# Editing a nanobody against a phosphopantetheine-binding protein

Our target was a phosphopantetheine-binding protein from Rhizobium radiobacter: MDFVEPKTATQIKVAKIWSEVLSIGPVGLDDDFFELGGDSFDATRVLTRVKEEFSKPLSFRNLVEAPVLRDFSRLIAV

Our starting nanobody, numbered sequentially rather than by an antibody scheme, was: QVQLQESGGGLVQPGGSLRLSCAASGTVYTSGRMGWYRQAPGKERELVASILLTVFPRYAESVEGRFTISRDNVKNTLYLQMNSLKPEDTAMYYCRDFKSKSWGQGTQVTVSS

The predicted pose of the binder on its target:
Amino acid sequence: MDFVEPKTATQIKVAKIWSEVLSIGPVGLDDDFFELGGDSFDATRVLTRVKEEFSKPLSFRNLVEAPVLRDFSRLIAV
Amino acid sequence: QVQLQESGGGLVQPGGSLRLSCAASGTVYTSGRMGWYRQAPGKERELVASILLTVFPRYAESVEGRFTISRDNVKNTLYLQMNSLKPEDTAMYYCRDFKSKSWGQGTQVTVSS
């Protein structure tokens, strides 16, 4: 799976959040949170960070239904 | 570390059914995603189905409606019920735990008349 570099400010910030929460290297746009090894506890930490940083109170179901970084970032942007 | 052992493969005629099992032992994580992959000769390993927890399944288009993934967190076992099998389903099937990045050794499914 080729790395696709995050481009927008939102994508870059979300990628960093995922990387820090999961303790992994750079996260690409086509990476799936749960395929990277994220679990429900990690998901809760991501959602808390997203609410704090973007004022977006997203739910666990939102991440389950849009688990790819590109798609999840779209929920935050706008 | 999670150890994964698949079973339930075999030879079956088109239209038949098989149920695969994947027993997990060691440091088992029940909060993450597990899945089934398959690899046919000369092809790359592909995701067939995955499930997050016990209630959020996902399927490849080629198997949707025919295969059902399920998970028993008491027995630490992942299942794949395969119905309406076709020759193109012939492959080695592998269990994966995404949290630990562990793989099983695989179980062969052969669909042939």

Every structure and binding effect described here was predicted by computation, not measured.

## Round 1: L52M and R58D

We began in the binder's CDR2 loop, where Leu52 lay against target Phe34 and Phe60, and Arg58 hydrogen-bonded to the backbone of target Val64. With L52M and R58D, the nanobody was a weaker predicted binder, so the starting design remained the current lead. No reliable pose emerged. Aspartate cannot donate arginine's hydrogen bond, but either edit could have been responsible.

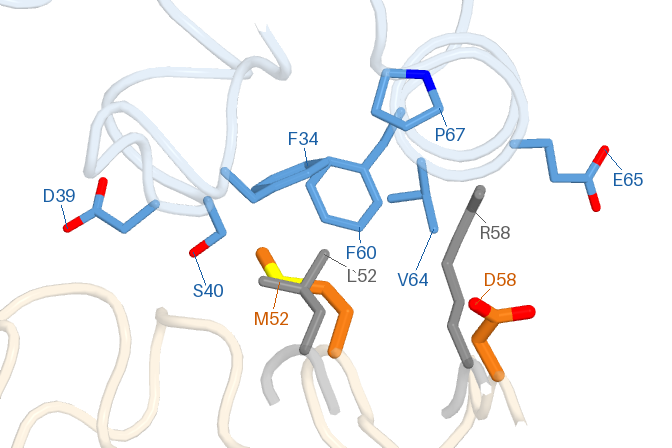
L52M and R58D near target Phe34, Phe60 and Val64, with old side chains gray, new ones orange and target residues blue. In every panel, a dashed line is a polar contact in that particular model; some don't hold up in repeat predictions, and the text doesn't count them.

## Round 2: L52A

L52A alone trimmed that leucine, beside target Phe34 and Phe60, to a methyl group. When binding was computed, the edit hurt it. The variant could not be placed with confidence, but alanine was probably too short to reach the two rings.

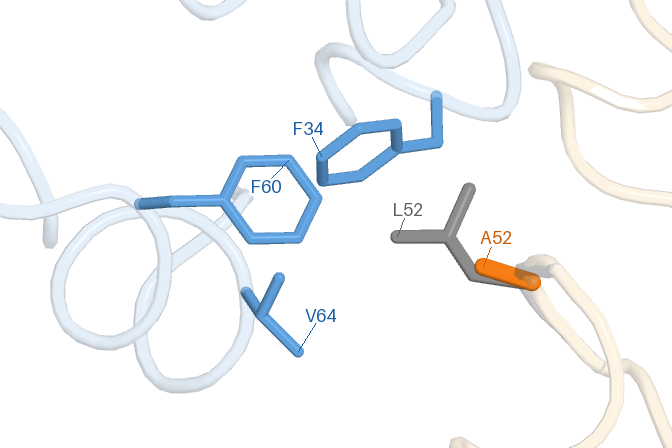
L52A laid onto the earlier design's pose, with target Phe34, Phe60 and Val64.

## Round 3: F56Y

Further along CDR2, F56Y added a hydroxyl to a ring resting on target Phe60 and Val64. The nanobody was expected to bind about as before, and the edit was not kept. Tyrosine touched the same two residues, suggesting that the ring did the work and the hydroxyl was simply tolerated.

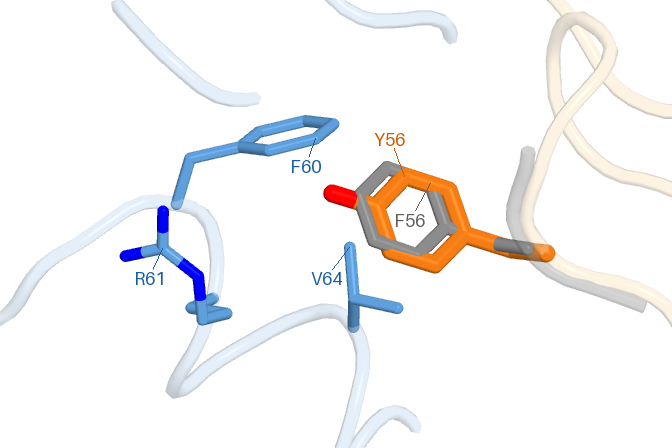
F56Y beside target Phe60, Arg61 and Val64.

## Round 4: G32T and K101R

Binder Gly32, in CDR1, grazed target Gly38 and Asp39, while Lys101, in CDR3, hydrogen-bonded to the backbone of target Leu36. The G32T and K101R variant showed reduced binding in the prediction. Its pose was uncertain. Threonine may have crowded a space that suited glycine, although arginine's part could not be separated out.

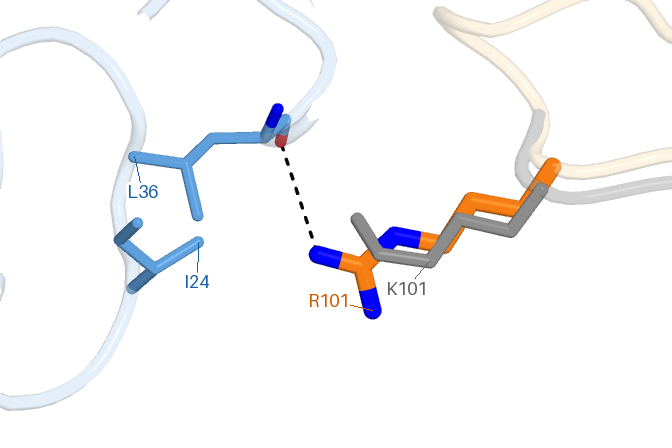
K101R beside target Ile24 and Leu36.

## Round 5: L52Y

Back in CDR2, L52Y set an aromatic ring where leucine had met target Phe34 and Phe60. This rendered the modelled binder less sticky, with no dependable pose. Since both the smaller alanine and the larger tyrosine fell short, the site seemed to favor leucine's size and shape.

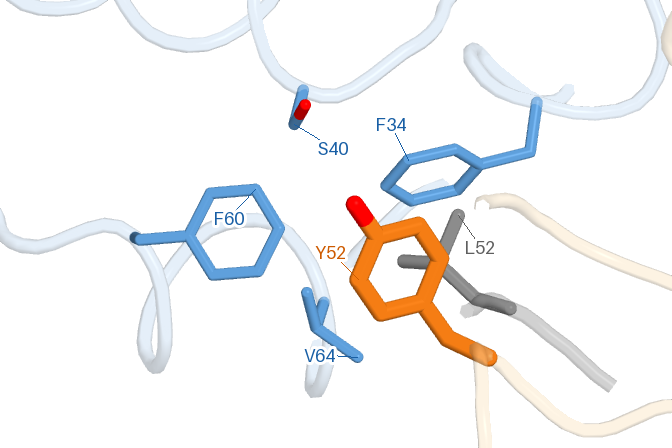
L52Y among target Phe34, Ser40, Phe60 and Val64.

## Round 6: G32D and F98D

G32D replaced the CDR1 glycine near target Gly38 and Asp39, and F98D replaced a CDR3 ring lying against target Glu35. Per the model, the pair probably impaired recognition. There were no trustworthy contacts to inspect, but adding negative charges beside two acidic residues made repulsion a reasonable guess.

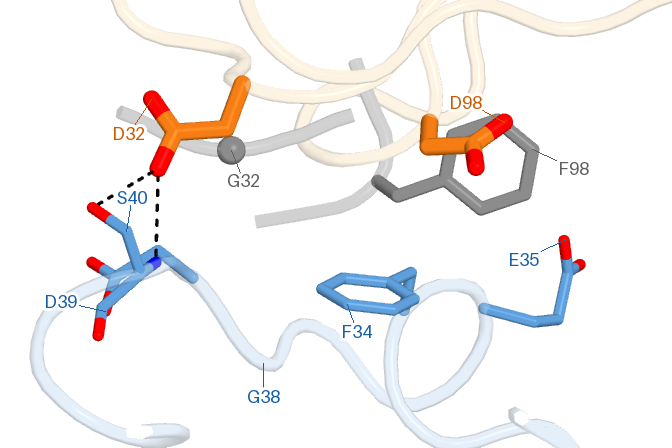
G32D and F98D near target Glu35, Gly38 and Asp39.

## Round 7: F56Y and K99Q

F56Y returned, over target Phe60 and Val64, along with K99Q in CDR3, where lysine formed salt bridges to target Asp39 and Asp42. This variant was predicted to be a weaker binder, and its placement was unresolved. Because F56Y alone had made little difference, suspicion fell on K99Q: glutamine can hydrogen-bond, but offers the aspartates no positive charge.

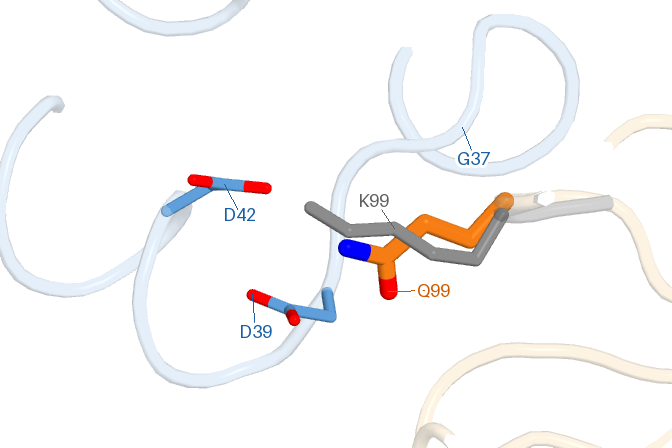
K99Q laid onto the earlier design's pose, with target Gly37, Asp39 and Asp42.

## Round 8: R58F and F98K

R58F changed the CDR2 arginine that bonded to the backbone of target Val64, and F98K changed the CDR3 ring on target Glu35. Together they hurt computed binding and left no convincing pose. You might expect lysine to suit a glutamate, but losing the ring's packing or the arginine's hydrogen bond may have outweighed any attraction.

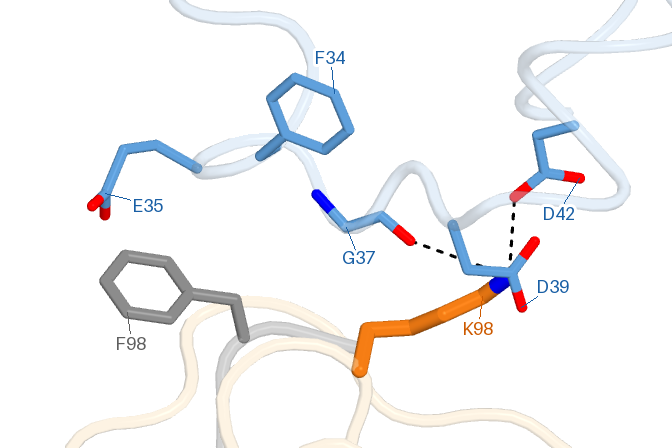
F98K near target Phe34, Glu35 and Asp39.

## Round 9: F56V

F56V put a small, branched side chain in place of the CDR2 ring covering target Phe60 and Val64. With it, the nanobody was expected to bind more loosely. The pose was doubtful, but recall that tyrosine had been tolerated here. The position apparently needed a ring's reach, which valine lacked despite being hydrophobic.

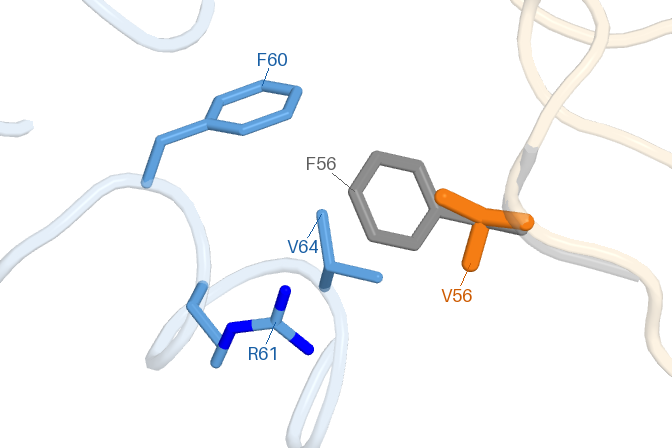
F56V laid onto the earlier design's pose, with target Phe60, Arg61 and Val64.

## Round 10: Y29S and S31G

Y29S and S31G both fell in CDR1. Tyr29 had no consistent contact with the target. Ser31 touched target Asp39 and Phe41, hydrogen-bonded to that aspartate, and made a backbone-to-backbone hydrogen bond with target Ser40. The variant showed greatly improved predicted binding and became the current lead.

Ser29 now hydrogen-bonded to target Asp39, while Gly31 kept only the backbone bond. Moving the aspartate's partner along the loop may have let CDR1 settle more comfortably, though neither edit could be credited alone.

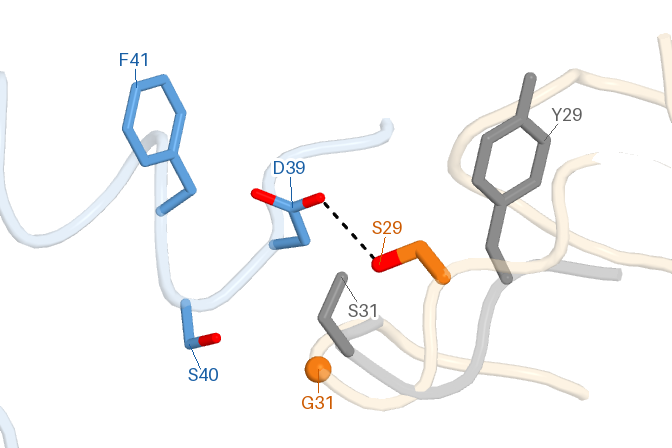
Y29S and S31G beside target Asp39, Ser40 and Phe41.

## Round 11: L52M and K101Q

In the current lead, CDR2's Leu52 sat against target Phe34 and Val64, and CDR3's Lys101 only brushed target Leu36. L52M with K101Q rendered the modelled binder far less sticky, without a credible pose. Given the earlier edits at position 52, a poor fit of the longer methionine was plausible, but so was a cost from losing positive charge near an acidic surface.

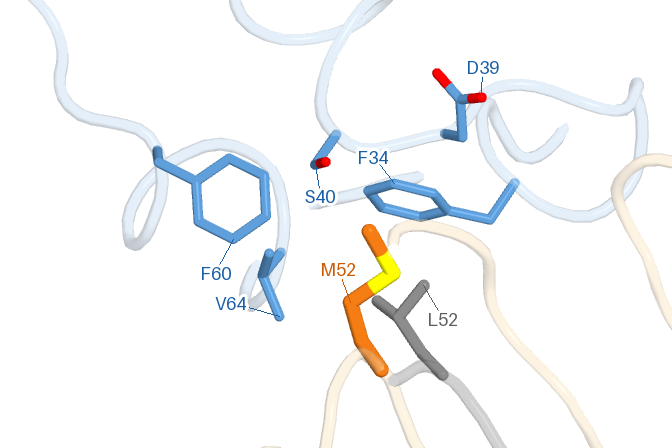
L52M among target Phe34, Phe60 and Val64.

## Round 12: L53Y and R58I

Within CDR2, Leu53 leaned on target Phe60, and Arg58 now formed a salt bridge with target Asp32. Per the model, L53Y with R58I probably impaired recognition severely. The new contacts could not be established. Isoleucine could not keep the salt bridge, and tyrosine may have been too bulky, so there were two possible causes.

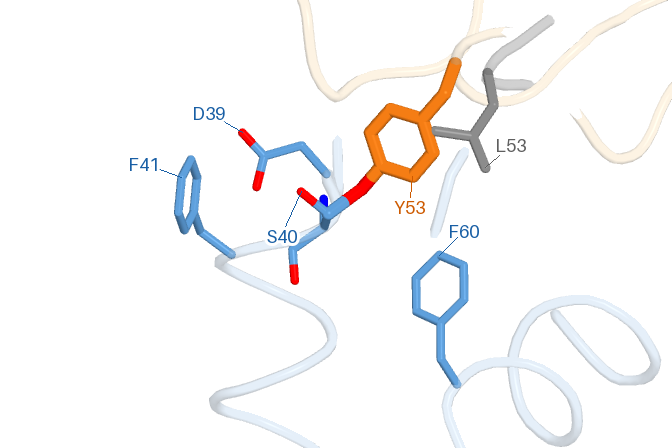
L53Y near target Ser40, Phe41 and Phe60.

## Round 13: G31S and F98Y

G31S restored serine where CDR1's glycine bonded to the backbone of target Ser40, and F98Y added a hydroxyl to the CDR3 ring on target Glu35. The result was a weaker predicted binder than the current lead. Ser31 kept the backbone bond and regained its contacts with target Asp39 and Phe41, while Tyr98 still met target Glu35. The contacts did not explain the decline.

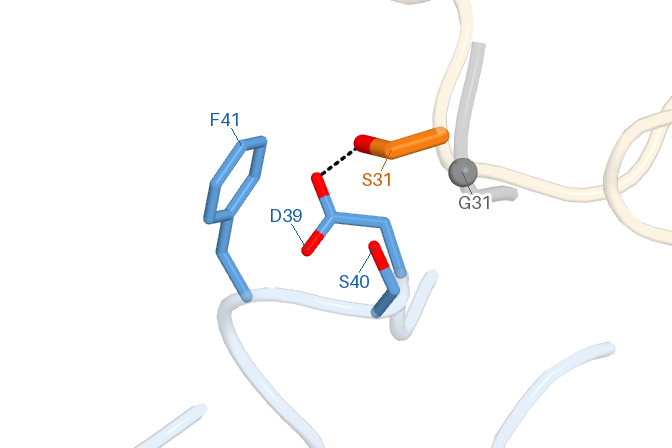
G31S beside target Asp39, Ser40 and Phe41.

## Round 14: R58L and F98I

R58L replaced the CDR2 partner of target Asp32, and F98I replaced the CDR3 ring against target Glu35. In the calculation, the pair hurt binding badly. Leu58 found no lasting contact, Ile98 still touched target Glu35, and binder Arg33 gained a salt bridge to that glutamate. The new bridge apparently could not make up for losing the old one, the ring, or both.

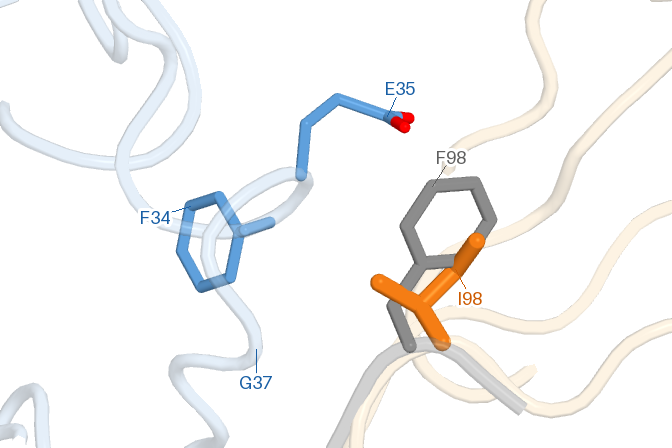
F98I beside target Phe34, Glu35 and Gly37.

## Round 15: S29D

S29D changed the CDR1 serine that hydrogen-bonded to target Asp39. With this edit, the nanobody was expected to bind more loosely. Asp29 still touched target Asp39, but the hydrogen bond had given way to two neighboring negative charges, and binder Lys99 lost its packing on that same residue. Repulsion was the likely reason.

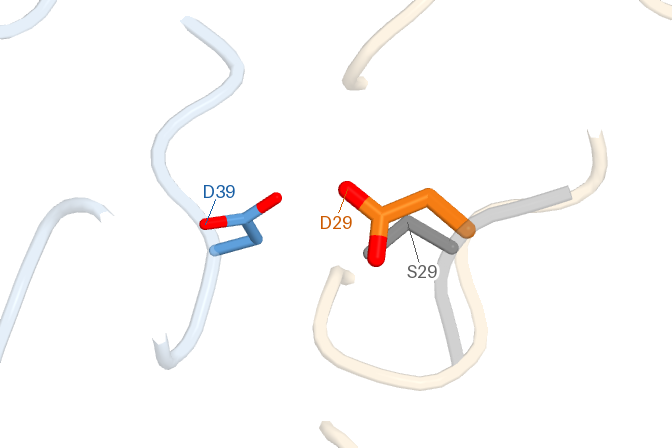
S29D beside target Asp39.

## Round 16: R33L

Also in CDR1, R33L replaced an arginine that lay against target Phe34. The variant showed improved binding in the prediction and became the current lead. Leu33 packed against both Phe34 and Glu35 of the target. Arginine had probably served mainly as a packing surface, which leucine could supply without the cost of partly burying a charge.

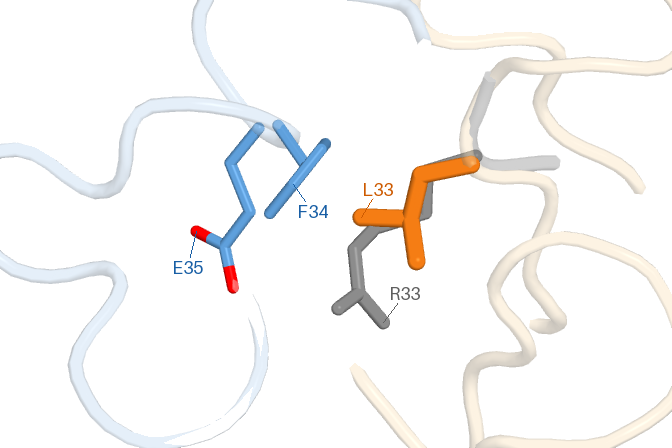
R33L beside target Phe34 and Glu35.

## Round 17: K99P

K99P changed the CDR3 lysine that rested on target Asp39 and bridged to both it and Asp42. The edit rendered the modelled binder less sticky. Pro99 merely grazed target Gly37. As with glutamine earlier, the missing charge was the simplest explanation, though proline may also have constrained the loop.

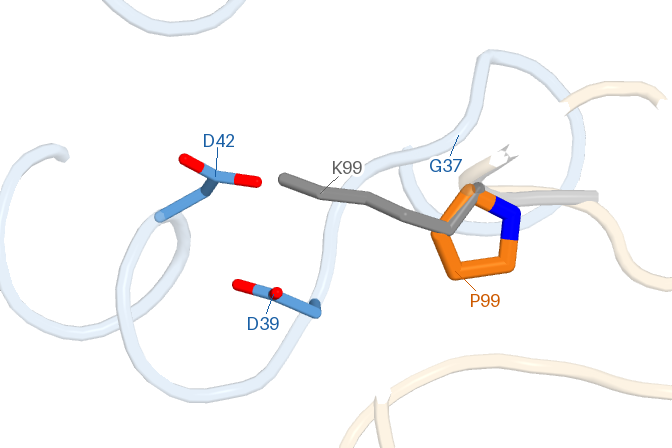
K99P near target Gly37, Asp39 and Asp42.

## Round 18: L33D and L53I

L33D altered the CDR1 leucine on target Phe34 and Glu35, and L53I altered the CDR2 leucine on target Phe60. Per the model, recognition was probably much impaired, and no pose could be trusted. Aspartate seemed a poor neighbor for a ring and a glutamate, but isoleucine's different branching may have contributed.

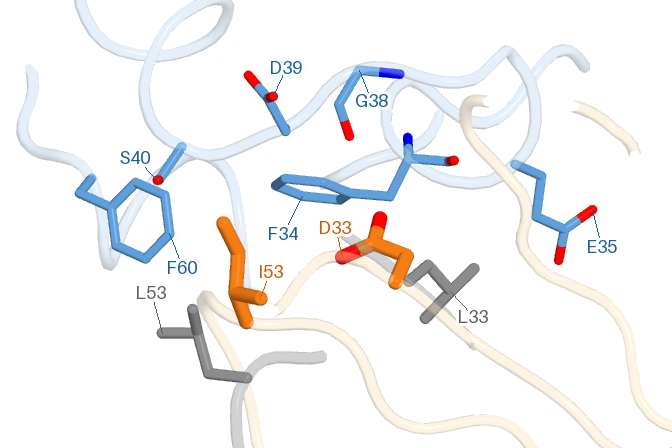
L33D and L53I laid onto the earlier design's pose, with target Phe34, Glu35 and Phe60.

## Round 19: G31N

G31N added an amide side chain where CDR1's glycine bonded to the backbone of target Ser40. The variant was predicted to be about as effective a binder, so the current lead stayed. Asn31 kept the backbone bond and packed against target Asp39, but binder Ser29 lost its hydrogen bond to that residue. The gain and loss may have cancelled.

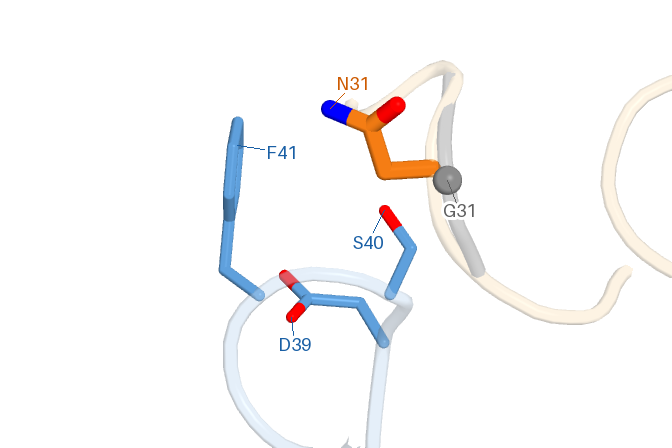
G31N beside target Asp39, Ser40 and Phe41.

## The design with Y29S, S31G and R33L

The best design overall carried Y29S, S31G and R33L. It was predicted to bind far better than the start, with moderate confidence in its modelled interface.

Its sequence was: QVQLQESGGGLVQPGGSLRLSCAASGTVSTGGLMGWYRQAPGKERELVASILLTVFPRYAESVEGRFTISRDNVKNTLYLQMNSLKPEDTAMYYCRDFKSKSWGQGTQVTVSS

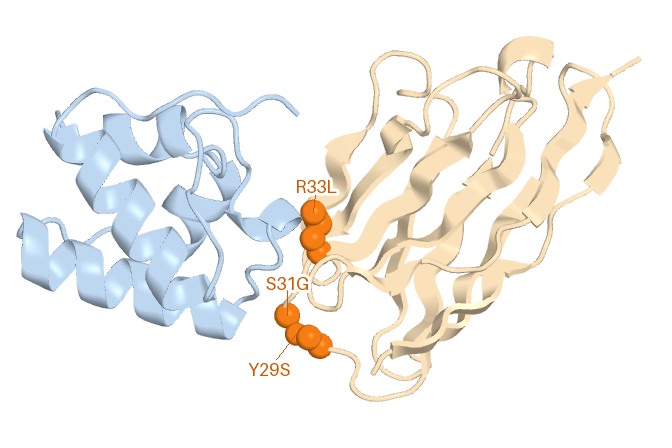
The whole final complex, with the target pale blue, the binder pale orange and side chains that differ from the start as orange spheres.

## What this target wanted from a binder

First, the predictions favored well-fitted hydrophobic side chains over target Phe34, Phe60 and Val64. Binder Leu33, Leu52, Leu53 and Phe56 covered this patch, with Phe98 nearby on target Glu35. Position 33 preferred leucine to arginine, position 52 preferred it to alanine or tyrosine, and position 56 accepted either phenylalanine or tyrosine but lost ground with valine.

Second, they favored complementary partners for the target's aspartates: a positive Lys99 for Asp39 and Asp42, and a neutral hydrogen-bond donor, Ser29, for Asp39. Binder position 31 held target Ser40 through its backbone, with glycine and asparagine serving about equally.

The case for keeping binder Gly32, Leu53, Arg58, Phe98 and Lys101 was softer, because they were only ever edited in pairs, and Arg58's salt bridge was not among the final contacts. Above all, the predictions favored keeping acidic side chains away from this acidic surface, preserving Lys99's charge, and avoiding side chains too small or too bulky for the hydrophobic patch.